Client: The target is a nucleoside deaminase from Alphaproteobacteria: MQTDTDEHWMQMAIDVARSKGSDPSTSPLGCVIVLDGRVIAAERNQTKELPDATAHAEMMAIRRACEQTGELELRGATLYSTLQPCGMCTMASIWSKVGRVVYGAGRNDVHPMYFEAKHVDTLGFIEDAYRDDIEIEGGCLRDACAELYYGPDADLNKEEQANL

The starting antibody Fv, numbered sequentially along each chain, is: VH: QVQLQQPGTDLVKPGASVKLSCKASGYDLTYSRMHWVKQRPGQGLEWIGNINLYSGNANQNEKFKNKATLTVDKSSSTAYMHLSSLTSEDSAVYYCAITYDATPYWGQGTTLTVSS VL: DIVMTQSQKFMSTSVGDRVSVTCKASQNILSAVAWYQQKPGQSPKALIYSASRRLSGVPDRFTGSGSGTDFTLTISDVQSEDLTEYFCEQYFGIRATFGGGTKLEIK

Consultant: Every structure and binding outcome here is computed, not measured.

Client: What happens to affinity when HC Y31E, HC D101S and LC G93V are introduced?

Consultant: Predicted affinity falls sharply, and no reliable pose emerges. HC Y31 originally lies against target R75 and G76, LC G93 pairs backbones with target V39, and HC D101 has no steady contact. No single mutation can be blamed.

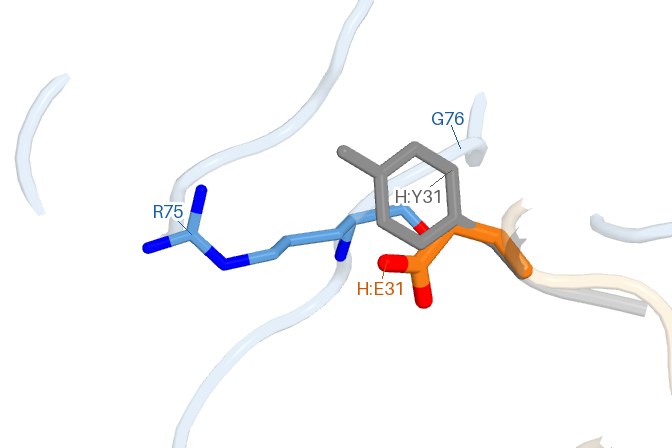
HC Y31E overlaid on the earlier pose near target R75 and G76, with the old side chain gray, the new orange and target residues blue. Each close-up shows one of several predicted models, with close polar atoms joined by dashes; some don't hold up in repeat predictions, and the text doesn't count them.

Client: Is the LC L30T variant predicted to bind more strongly?

Consultant: No, it appears comparable. This CDR-L1 leucine rests on target M12, which threonine only grazes, so that contact seems dispensable.

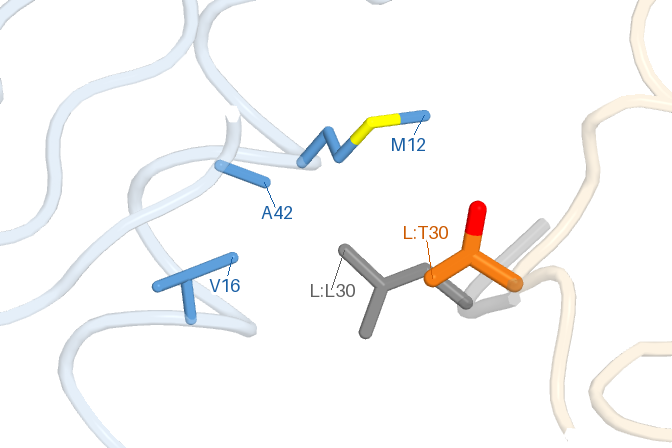
LC L30T beside target M12, V16 and A42.

Client: By your best estimate, does HC N52D strengthen, weaken or preserve binding?

Consultant: It weakens it greatly, by this estimate, leaving no dependable pose. In CDR-H2, N52 hydrogen-bonds to target E71. Aspartate replaces a donor with a negative charge, probably repelling that glutamate.

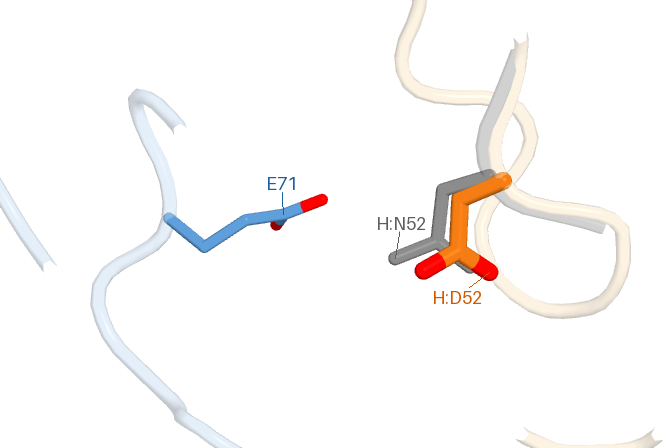
HC N52D overlaid on the earlier pose near target E71.

Client: Are HC S32Y, HC D101H and LC R95W together deleterious?

Consultant: Yes, severely, in the prediction, with no convincing complex. Before, HC S32 hydrogen-bonds to target D36 and the LC R95 backbone to target R38, while HC D101 lacks steady contact. The added bulk may not fit.

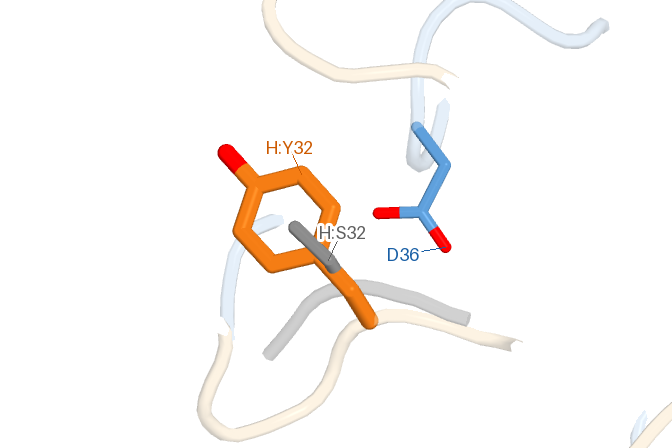
HC S32Y beside target D36.

Client: Do HC N52L and HC T99L bring stronger binding than the incumbent's?

Consultant: No, predicted binding weakens drastically, and the pose is uncertain. Leucine cannot supply the HC N52 hydrogen bond to target E71, and may crowd target D36 where HC T99 sits. Either could be responsible.

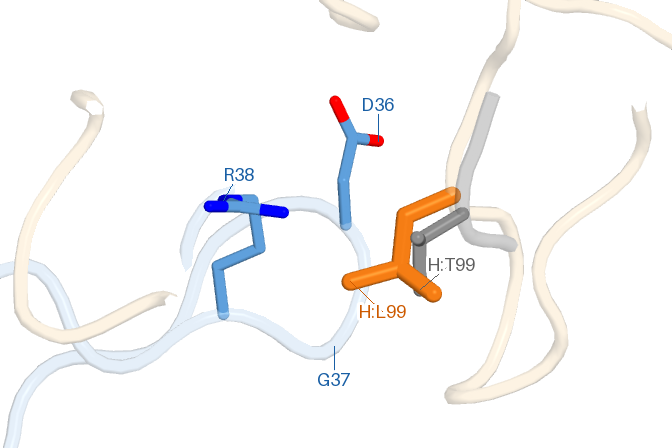
HC T99L beside target D36, G37 and R38.

Client: How does affinity respond to HC Y100M with LC A96G?

Consultant: Predicted affinity falls. HC position 100 has no steady target contact either way, and LC position 96 still just brushes target R38. HC N57 and N59 even gain hydrogen bonds, so the contacts don't explain the loss.

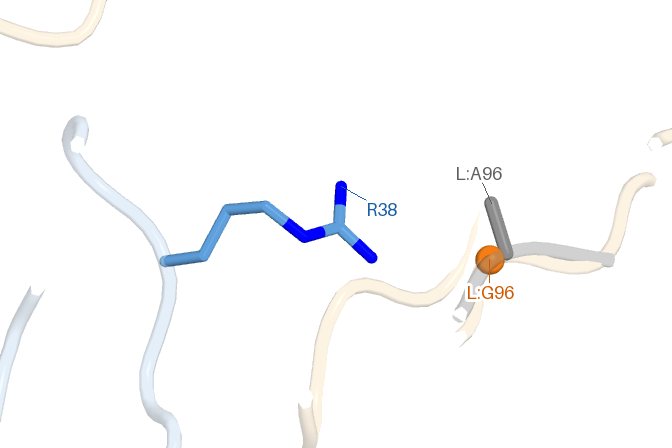
LC A96G beside target R38.

Client: Is the variant with LC L55H and LC G93S predicted to bind more strongly?

Consultant: Yes, it appears to, and becomes the incumbent. In CDR-L3, S93 keeps the backbone pairing with target V39 and, like LC Q90, gains a backbone hydrogen bond to target R38. LC position 55 makes no steady contact either way. Firmer strand pairing may help, but neither mutation is tested alone.

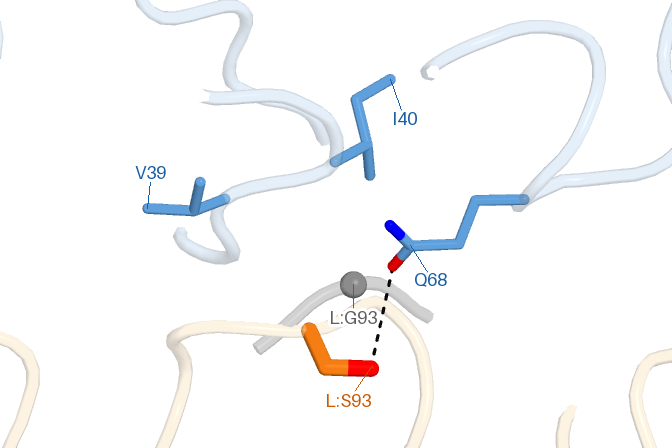
LC G93S beside target V39, I40 and Q68.

Client: What is your estimate for HC N57K with LC S50H?

Consultant: Binding is preserved, by this estimate, so the incumbent stays. Both positions give up hydrogen bonds, to target E71 and H8 respectively. HC K57 lies along target G70 and E71, and LC H50 against target H8 and W9, perhaps compensating.

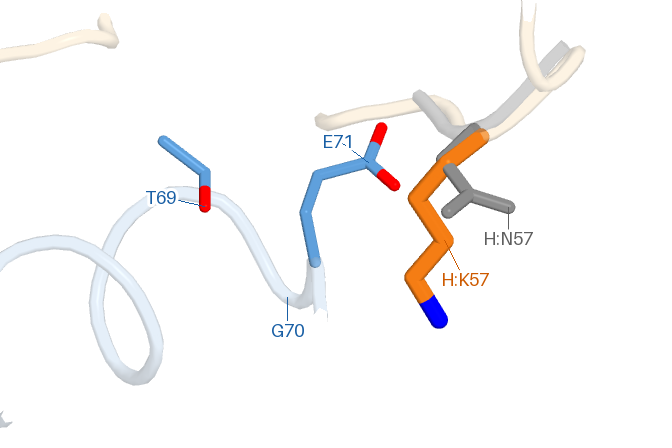
HC N57K beside target T69, G70 and E71.

Client: Is HC Y31M deleterious?

Consultant: Yes, it is predicted to be highly deleterious. Methionine only skims target R75 and G76, where tyrosine sits snugly, and LC S93 loses its pairing with target V39. A flat ring probably suits that arginine and glycine better than a flexible chain.

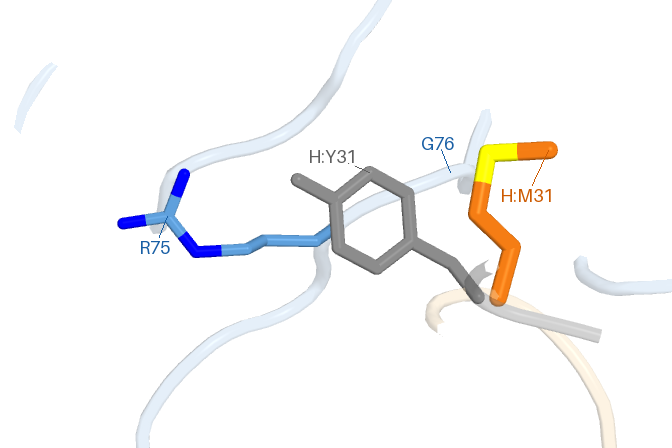
HC Y31M beside target R75 and G76.

Client: Do LC L30V and LC E89T bring stronger binding?

Consultant: No, modelled binding weakens greatly, with no trustworthy pose. In the incumbent, LC L30 touches target D15 and LC E89 forms a salt bridge with target R38. Since LC position 30 tolerates threonine, which resembles valine in shape, the lost charge pair is the likelier cause.

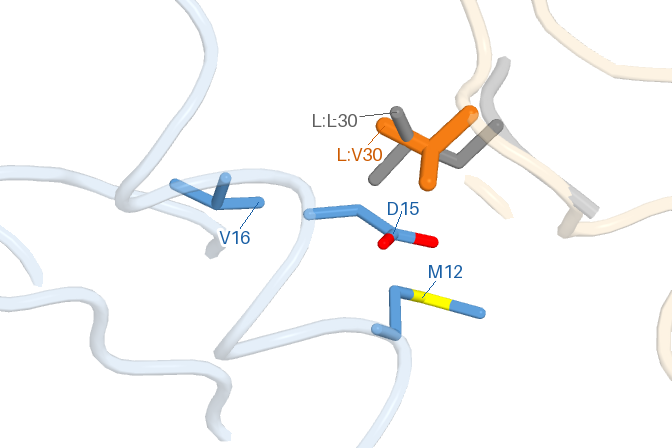
LC L30V beside target M12, D15 and V16.

Client: What happens to affinity with HC N57Q and HC T99S?

Consultant: Predicted affinity holds steady, and neither is kept. HC Q57 trades the hydrogen bond to target E71 for contact along G70 and E71, again suggesting that bond is optional. HC S99, still small, stays against target D36.

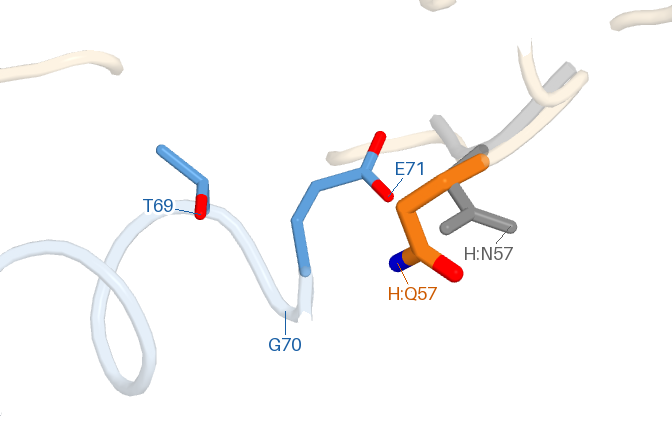
HC N57Q beside target T69, G70 and E71.

Client: Is HC S32P predicted to bind more strongly?

Consultant: No, it appears to bind more weakly. Proline loses the hydrogen bond to target D36 and scarcely reaches it. Neighbouring HC Y31 also slips off target G76, so proline may distort CDR-H1.

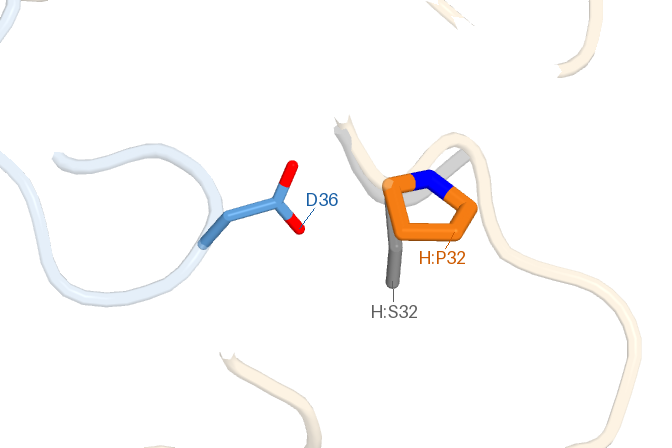
HC S32P beside target D36.

Client: Would you expect LC R53H to strengthen, weaken or preserve binding?

Consultant: Preserve it, by this estimate; the incumbent stands. This CDR-L2 arginine bonds to the target D4 backbone and leans on target H8. Histidine holds neither contact, so they seem to matter little.

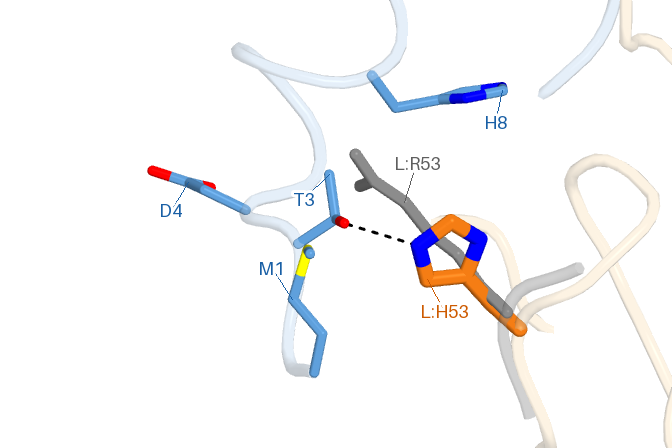
LC R53H beside target D4 and H8.

Client: Is LC Y91A deleterious?

Consultant: No, it is predicted to be advantageous, giving a new incumbent. Alanine drops the hydrogen bond to target H8 and contact with W9, but still touches target R38 and pairs backbones with V39. LC R95 regains its backbone bond to target R38, while HC S32 loses its bond to target D36. Removing the ring may let CDR-L3 settle against the strand.

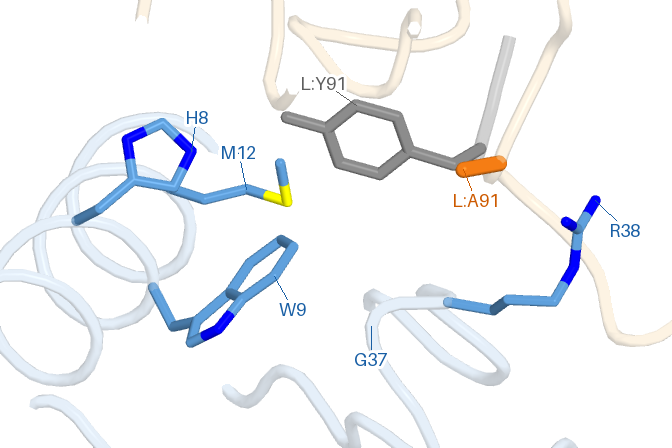
LC Y91A beside target H8, W9 and R38.

Client: Do HC R33H, HC N57Y and HC A102Y bring stronger binding?

Consultant: Yes, stronger binding is predicted, and all three carry forward. HC H33 keeps the backbone bond to target D36 and swaps the salt bridge with target E71 for another bond to D36. HC Y57 covers target G70 and E71 without asparagine's hydrogen bond. In CDR-H3, Y102 reaches target T5, W9 and G37, where alanine has no steady contact. That added surface plausibly helps, though the credit cannot be divided.

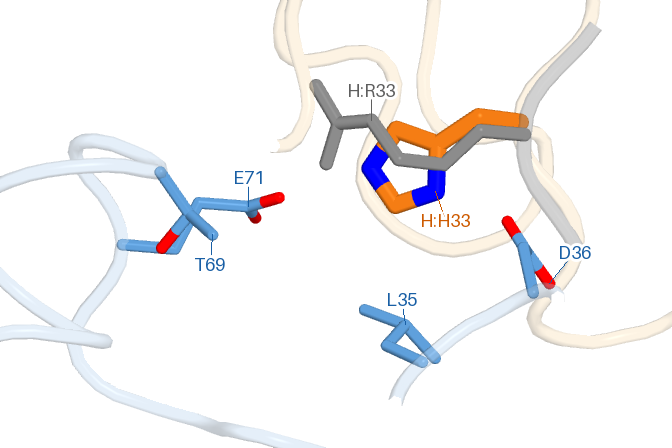
HC R33H beside target D36 and E71.

Client: What happens to affinity with HC Y54R, HC Y57S and LC A91S?

Consultant: Predicted affinity falls. HC R54 gains a salt bridge with target E73 but puts positive charge beside target R75, where tyrosine rests. HC S57 largely loses touch with target G70 and E71, while LC S91 keeps alanine's contacts. Repulsion and lost surface may both contribute.

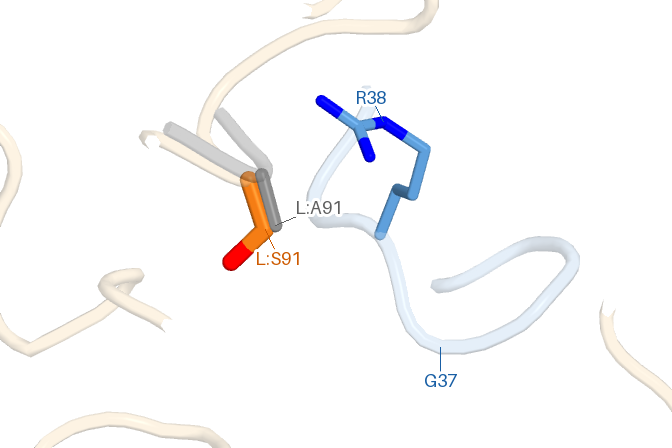
LC A91S beside target G37 and R38.

Client: Is the variant with HC Y102R and LC F92L predicted to bind more strongly?

Consultant: No, it appears to bind far more weakly. HC R102 hydrogen-bonds to target T5 but abandons W9 and G37. LC L92 keeps target V39 but loses A42, and LC S93 stops pairing with V39. Losing either ring could be responsible.

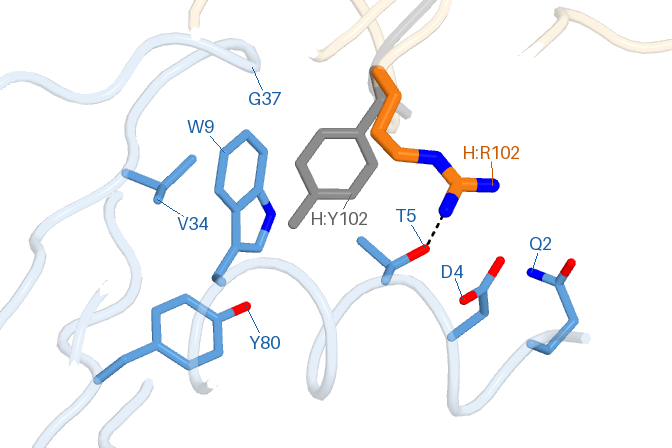
HC Y102R beside target T5, W9 and G37.

Client: Which design is best overall, and what does this target want?

Consultant: The incumbent, predicted with a confident interface to bind far better than the start, carries HC R33H, N57Y and A102Y with LC L55H, Y91A and G93S: VH: QVQLQQPGTDLVKPGASVKLSCKASGYDLTYSHMHWVKQRPGQGLEWIGNINLYSGYANQNEKFKNKATLTVDKSSSTAYMHLSSLTSEDSAVYYCAITYDYTPYWGQGTTLTVSS VL: DIVMTQSQKFMSTSVGDRVSVTCKASQNILSAVAWYQQKPGQSPKALIYSASRRHSGVPDRFTGSGSGTDFTLTISDVQSEDLTEYFCEQAFSIRATFGGGTKLEIK

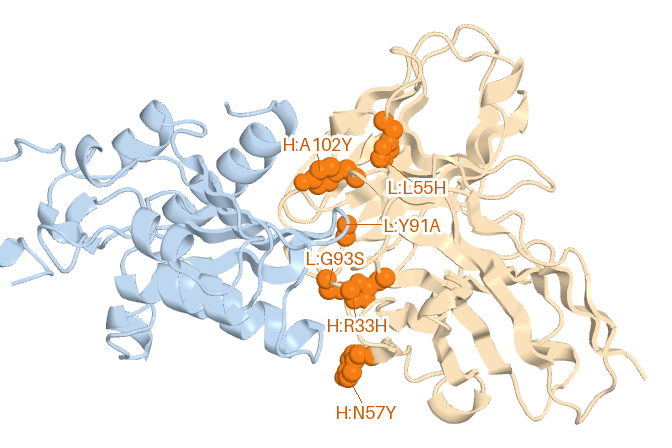
The final complex, with the target pale blue, the binder pale orange and changed side chains as orange spheres.

The predictions favor CDR-L3 backbone bonds to target R38 and V39, with small residues at LC 91 and 93 and LC E89 countering R38. They favor neutral hydrogen-bond donors facing the target's acids: HC N52 and S55 at E71, and HC H33 at D36, with small residues nearby at HC 32 and 99. They also favor an aromatic ring at HC 31 against target R75 and G76 and, on evidence from combined mutations, at HC 54 and 102 and LC 92. LC 30, 50 and 53 and HC 57 appear more forgiving.

They disfavor negative charge at HC 52, methionine at HC 31, proline at HC 32 and, less certainly, positive charge beside target R75 or bulky residues crowding target D36.